# Shaping a nanobody against NI8M

The target is the NI8M subunit of mitochondrial NADH:ubiquinone oxidoreductase from Saccharomycetales yeast. No binder here was made or tested: structures and outcomes alike are computed.

Target: MFSKIVFSNAVKELRFHLSQSGPESVTLKQFLTKNYSAIKSNNPQVPLLVREAHGVSPALYARFDYGRESKFELEGKDLNQINDILKTFAE

Starting nanobody: QVQLVESGGGLVQAGGSLRLSCAASGFTFRPIAMGWYRQAPGKEREFVAAILVQARYTYYADSVKGRFTISRDNAKNTVYLQMNSLKPEDTAVYYCAVLTRVGDPRNLEYAYWGQGTQVTVSS

Predicted complex (target, then binder):
Amino acid sequence: MFSKIVFSNAVKELRFHLSQSGPESVTLKQFLTKNYSAIKSNNPQVPLLVREAHGVSPALYARFDYGRESKFELEGKDLNQINDILKTFAE
Amino acid sequence: QVQLVESGGGLVQAGGSLRLSCAASGFTFRPIAMGWYRQAPGKEREFVAAILVQARYTYYADSVKGRFTISRDNAKNTVYLQMNSLKPEDTAVYYCAVLTRVGDPRNLEYAYWGQGTQVTVSS
Repeated sequence: MFSKIVFSNAVKELRFHLSQSGPESVTLKQFLTKNYSAIKSNNPQVPLLVREAHGVSPALYARFDYGRESKFELEGKDLNQINDILKTFAE
Repeated sequence: QVQLVESGGGLVQAGGSLRLSCAASGFTFRPIAMGWYRQAPGKEREFVAAILVQARYTYYADSVKGRFTISRDNAKNTVYLQMNSLKPEDTAVYYCAVLTRVGDPRNLEYAYWGQGTQVTVSS
């Protein structure tokens, strides 16, 4: 399994977008099924949101200070790559 | 302290290619992201491309997608920008930037900057 991730205080919110039935979102759904509870437990003050919509590509949005936001496109990423993106936000 | 040295700029005809390099040194820990920004005369500095070091995730401004490729040599702490299908609109001073704190890699607040390299694309 993946190591514990504790996010920097610069991270105000993480928001995942995915399609409920789209094949492009299968890996992100697997990642969240396995890891959401542990990540949330380690970061109780950071909103960790999951949004489903028809036809959306899998993505992560990170919100920082002053309302700044970055999008990370997750289509084609494997479980390790998704974890490495989240590690970018760790202290 | 942190030093960023860009190279590879120059004059090139429209449709041509250039490869920029940025050698980074003096970090006490690994950079979070490395990237390229540019500033044309009379304009504000704008984002071009960045790479998240650990995740090896790349970003591009819409105006350069499909034409520019950012890459990094892990061993040399060097980032590259391969610029293909160059247009006169790409004329600018290109700056290397490093983000060493967690933040938005497209936001300038947390970046260290090089002195820049001129890219001129003639029609």

Numbering is sequential along each chain, not by an antibody scheme. Residues are the binder's unless marked as the target's.

CDR2 spans a target strand and helix: Leu52, Tyr57 and Tyr59 surround target Phe72, while Gln54 and Ala55 meet target Lys87, Asp84 and Ile85. From CDR3, Val102 reaches target Ser8 and Phe89, and Asp104, Arg106 and Glu109 make polar contacts along target Arg68 to Ser70.

Each variant is compared with the parent, the best design so far.

## 1. E109L

Glu109 forms a salt bridge with target Arg68. Does E109L retain less affinity than the parent?

Prediction: Yes, less, and its placement is uncertain. Leucine cannot pair with arginine's charge, which probably explains the loss. The parent stays.

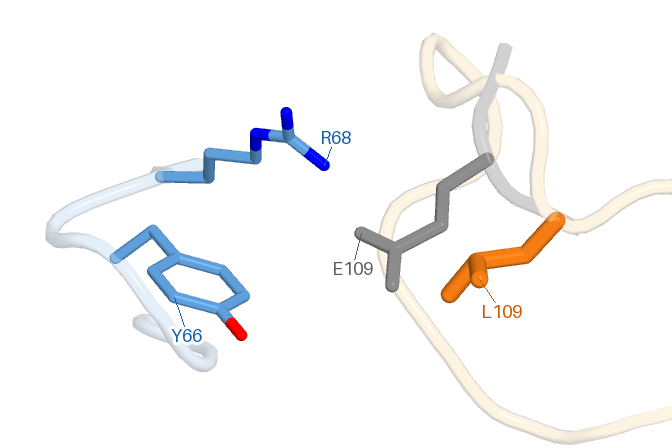
E109L near target Tyr66 and Arg68, with the old side chain gray, the new orange and target residues blue. Each close-up shows one of several predicted models, with close polar atoms joined by dashes; a bond that most other predictions lack is treated as absent in the text.

## 2. G103R and D104S

Gly103 grazes target Phe64; Asp104 rests on that ring and hydrogen-bonds to target Ser70. Do these edits disrupt association?

Prediction: Yes, severely, leaving no reliable pose. Arginine may crowd the loop, or serine may fall short of aspartate's contacts. Neither is kept.

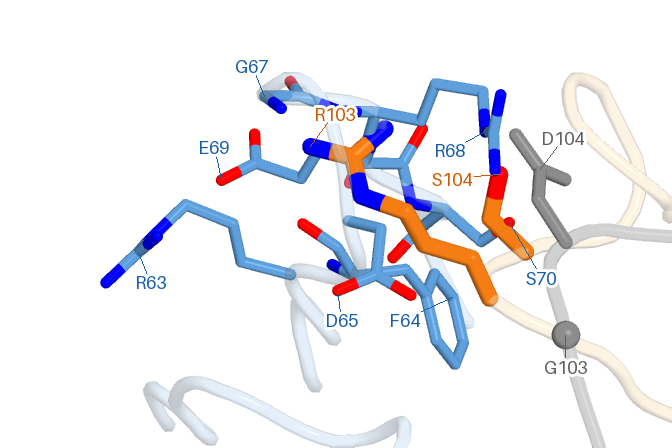
G103R and D104S on the parent's pose, near target Phe64 and Ser70.

## 3. P31I and D104P

Pro31, in CDR1, has no lasting target contact; Asp104 meets target Phe64 and Ser70. What consequence do these edits have?

Prediction: Binding becomes stronger, and both are kept. Pro104 gives up the hydrogen bond but lies against target Phe64 and Arg68. Ile31 makes no lasting contact, yet neighboring Arg30 gains hydrogen bonds to the backbone of target Lys87 and Ala90. Removing one proline may free CDR1 while adding another stiffens CDR3; their contributions cannot be separated.

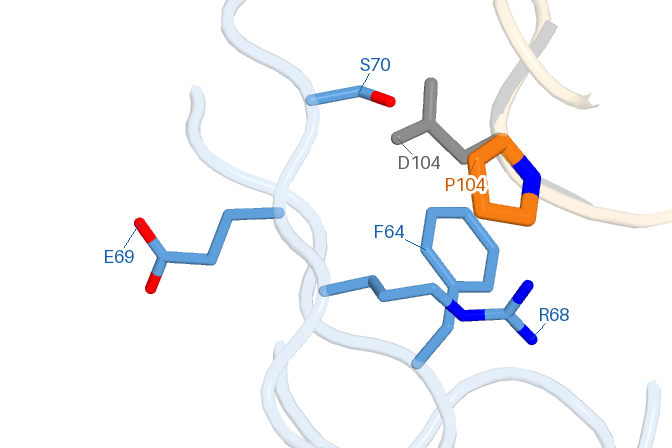
D104P near target Phe64, Arg68 and Ser70.

## 4. Y57H and Y59F

Both tyrosines lean on target Phe72, and Tyr57 also touches target Lys77 and Ile85. Tyr57 hydrogen-bonds to the target backbone at Glu73, Tyr59 at Lys71. Is this variant an improvement?

Prediction: No, a large step backward, without a dependable pose. Histidine's smaller, more polar ring may cover the site poorly, though neither edit is isolated here. Both are dropped.

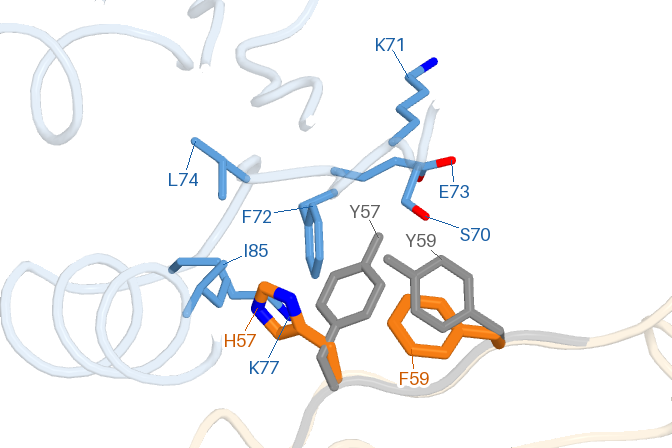
Y57H and Y59F on the parent's pose, along target Lys71, Phe72 and Glu73.

## 5. Y59I

Tyr59 touches target Phe72 and bonds to the backbone of target Lys71. Is binding enhanced by Y59I?

Prediction: No, greatly diminished, with the docking uncertain. Short, branched isoleucine probably cannot replace a flat ring against target Phe72. Tyr59 stays.

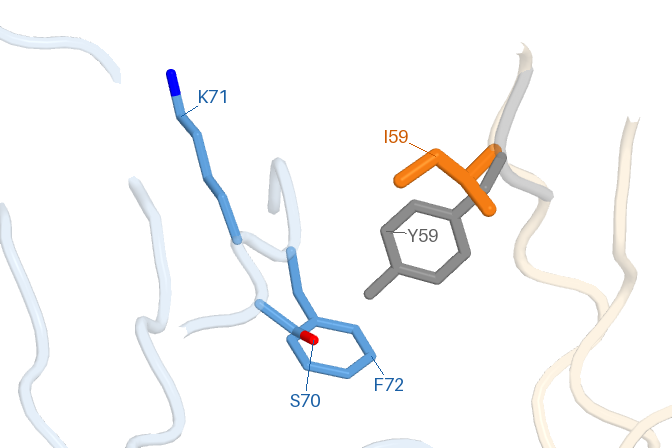
Y59I on the parent's pose, near target Lys71 and Phe72.

## 6. Y59L and P104A

Tyr59 meets target Lys71 and Phe72; Pro104 meets target Phe64 and Arg68. Do these edits favor or disfavor binding?

Prediction: They strongly disfavor it, and no clear pose emerges. Leucine lacks aromaticity and alanine lacks proline's rigidity; either could matter. Both are discarded.

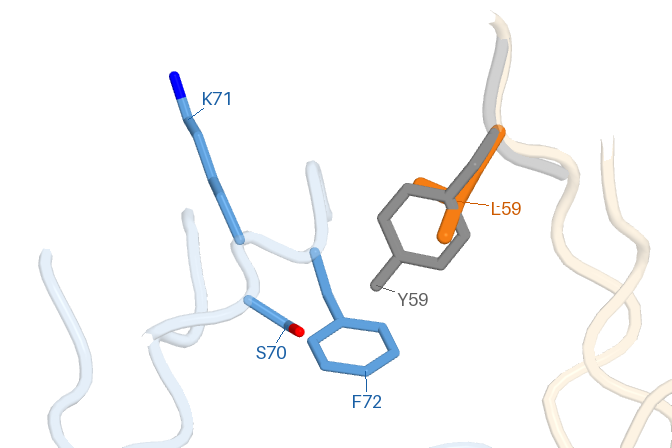
Y59L on the parent's pose, near target Lys71 and Phe72.

## 7. Q54L

Gln54 lies against Asp84 and Lys87 on the target helix. Does Q54L retain less affinity than the parent?

Prediction: Yes, far less, with no trustworthy placement. Leucine is similar in size but nonpolar; the contacts alone do not explain so large a loss. The parent stays.

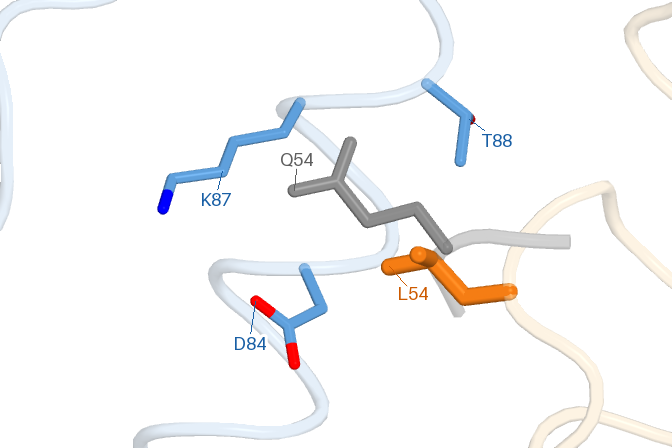
Q54L beside target Asp84, Lys87 and Thr88.

## 8. I32V and Y59R

Ile32 brushes target Thr88, and Tyr59 sits by target Lys71 and Phe72. Do these edits disrupt association?

Prediction: Yes, badly, and the pose is unresolved. Flexible, charged arginine seems a poor substitute for an aromatic ring, though valine may contribute. Neither is kept.

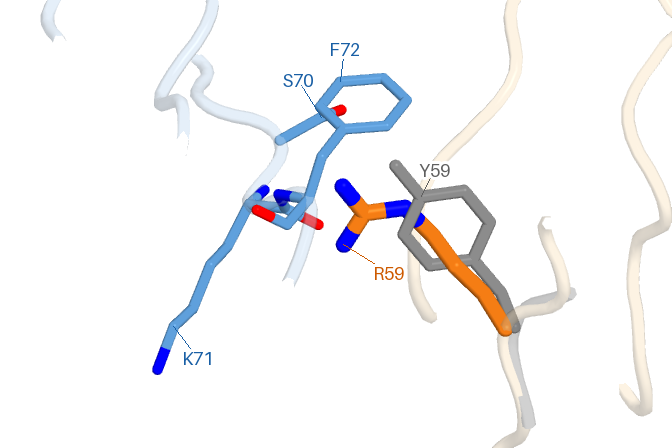
Y59R on the parent's pose, near target Lys71 and Phe72.

## 9. R106T

Arg106 initially bonded to the backbone of target Glu69 but has no stable contact in this parent. What consequence does R106T have?

Prediction: Binding becomes stronger, and the edit is kept. Thr106 makes no stable contact either, so any benefit is presumably indirect, perhaps through loop shape or less positive charge.

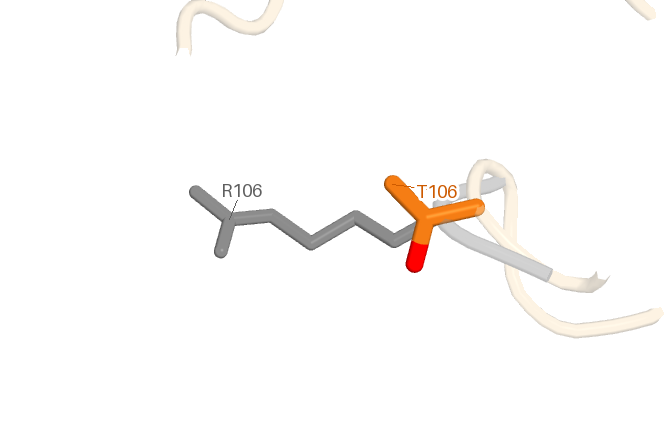
R106T, with no target residue close enough to draw.

## 10. V102T and P104L

Val102 nestles against target Ser8 and Phe89, and Pro104 against target Phe64 and Arg68. Is this variant an improvement?

Prediction: No, a major step backward, lacking a reliable pose. Threonine may bring an unwelcome hydroxyl to a nonpolar contact, or leucine may loosen the loop. The parent stays.

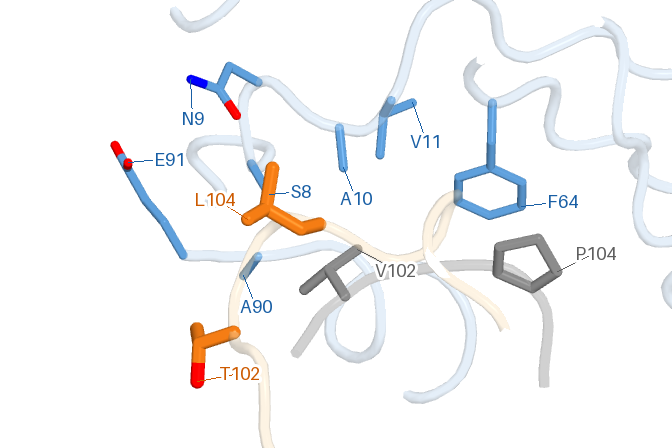
V102T and P104L on the parent's pose, near target Ser8, Ala10 and Phe64.

## 11. Q54L and N107G

Gln54 touches target Asp84 and Lys87, now hydrogen-bonding to the former; Asn107 skims target Arg68. Is binding enhanced by these edits?

Prediction: Yes, enhanced, and both carry forward. Leu54 keeps both neighbors without the hydrogen bond, while Gly107 makes no lasting contact. Arg30 adds a bond to the backbone of target Thr88, and Val102 reaches target Ala10.

Because Q54L alone fared poorly in the earlier parent, its effect appears to depend on context, possibly a CDR3 reshaped by Thr106 and Gly107.

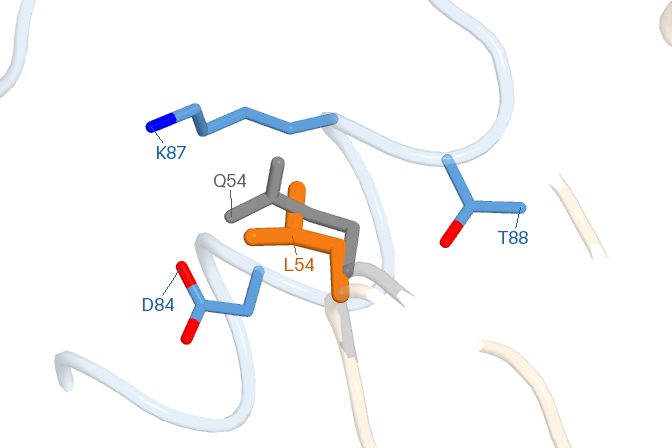
Q54L beside target Asp84, Lys87 and Thr88.

## 12. Y57F and Y59F

The tyrosines flank target Phe72 and bond to the target backbone at Glu73 and Lys71. Does this pair of edits favor or disfavor binding?

Prediction: It heavily disfavors binding, leaving the placement in doubt. Both rings survive, so losing one or both hydroxyls is the likely cause. The tyrosines stay.

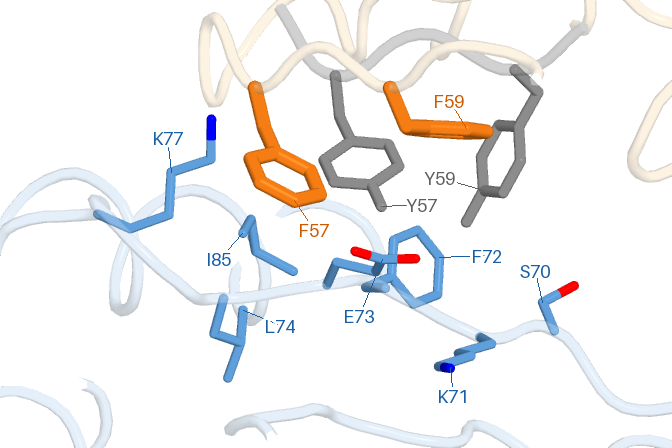
Y57F and Y59F along target Lys71, Phe72 and Glu73.

## 13. R30W

Arg30 hydrogen-bonds to the backbone of target Lys87, Thr88 and Ala90. Does R30W retain less affinity than the parent?

Prediction: Yes, much less, without a credible pose. Arginine can donate hydrogen bonds to several carbonyls at a helix end, which rigid tryptophan probably cannot match. Arg30 stays.

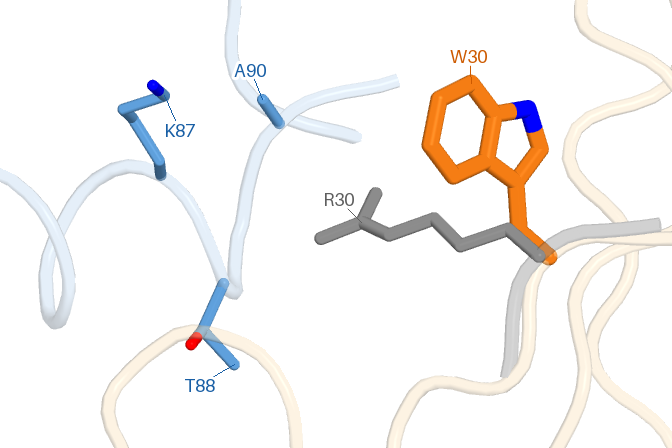
R30W on the parent's pose, near target Lys87, Thr88 and Ala90.

## 14. A55P and G103A

Ala55 fits against target Asp84 and Ile85; Gly103 lightly touches target Phe64. Do these edits disrupt association?

Prediction: Yes, severely, and docking is uncertain. Both restrict the backbone and add bulk, so either could distort its loop. Neither is kept.

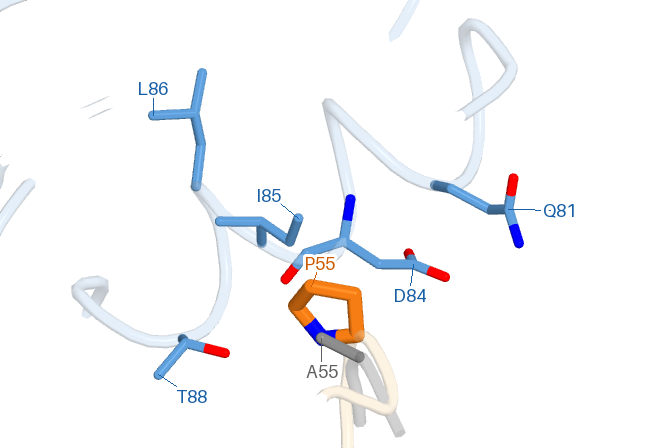
A55P on the parent's pose, near target Asp84 and Ile85.

## 15. L54Y and G103L

Leu54 rests on target Asp84 and Lys87, with Gly103 at the edge of target Phe64. What consequence do these edits have?

Prediction: Binding becomes far weaker, with no settled pose. Either larger side chain could crowd the interface. Every replacement of Gly103 has accompanied a loss, though always alongside another edit. The parent stays.

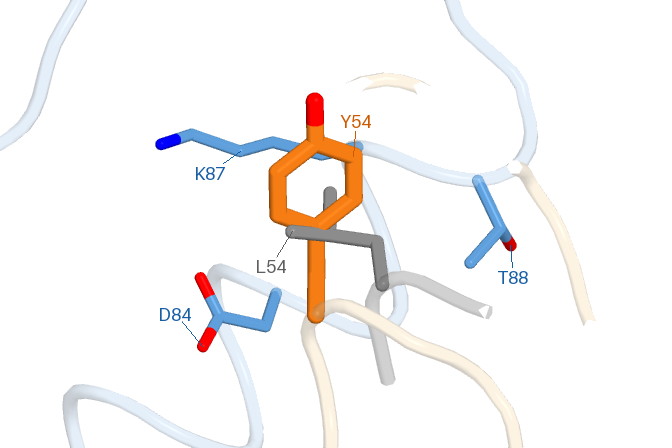
L54Y beside target Asp84, Lys87 and Thr88.

## 16. F29G and L108E

Neither Phe29 nor Leu108 contacts the target consistently. Is this variant an improvement?

Prediction: No, a large step backward, with an unreliable pose. Target contacts do not explain this; these hydrophobic residues may support the binder's own loops. Both edits are dropped.

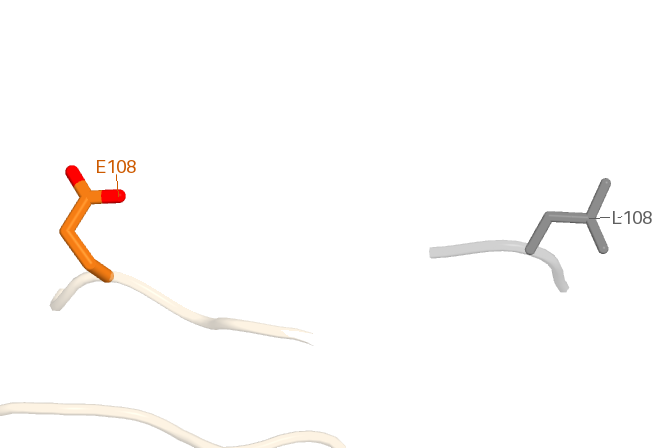
L108E on the parent's pose, with no target residue close enough to draw.

## 17. Y59F

Tyr59 lies on target Phe72 and bonds to the backbone of target Lys71. Is binding enhanced by Y59F alone?

Prediction: No, essentially unaltered, so the parent stays. Phe59 loses the hydrogen bond but still meets target Phe72, suggesting the ring is what matters. This implicates position 57 in variants 4 and 12, at least alongside Phe59.

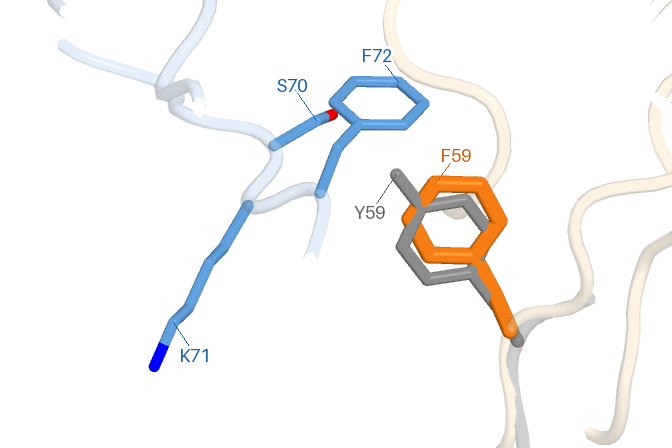
Y59F near target Lys71 and Phe72.

## The resulting design

The best design is variant 11, carrying P31I, Q54L, D104P, R106T and N107G. It is predicted to bind far better than the start, with a confidently modelled interface.

Final nanobody: QVQLVESGGGLVQAGGSLRLSCAASGFTFRIIAMGWYRQAPGKEREFVAAILVLARYTYYADSVKGRFTISRDNAKNTVYLQMNSLKPEDTAVYYCAVLTRVGPPTGLEYAYWGQGTQVTVSS

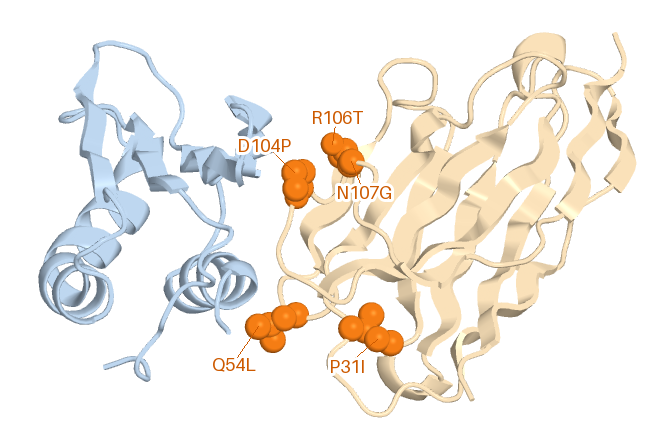
The final complex, target pale blue and binder pale orange, with side chains changed from the start as orange spheres.

## What this target wants

Around target Phe72, the predictions favor tyrosine at 57 and an aromatic ring at 59, with Leu52 alongside. On the target helix, they favor arginine at 30 for backbone hydrogen bonds and accommodate small Ala55; Leu54 suits only the later CDR3 background.

In CDR3, they favor glutamate at 109 opposite target Arg68, and threonine over arginine at 106. The best model also sets nonpolar Val102 against target Phe89 and Pro104 against target Phe64, though neither position was varied alone.

The predictions argue against nonaromatic residues at 59, tryptophan at 30 and losing the salt bridge at 109. More tentatively, since the evidence comes from paired edits, they discourage enlarging Gly103, placing proline at 55, or stripping the hydrophobic side chains from Phe29 and Leu108.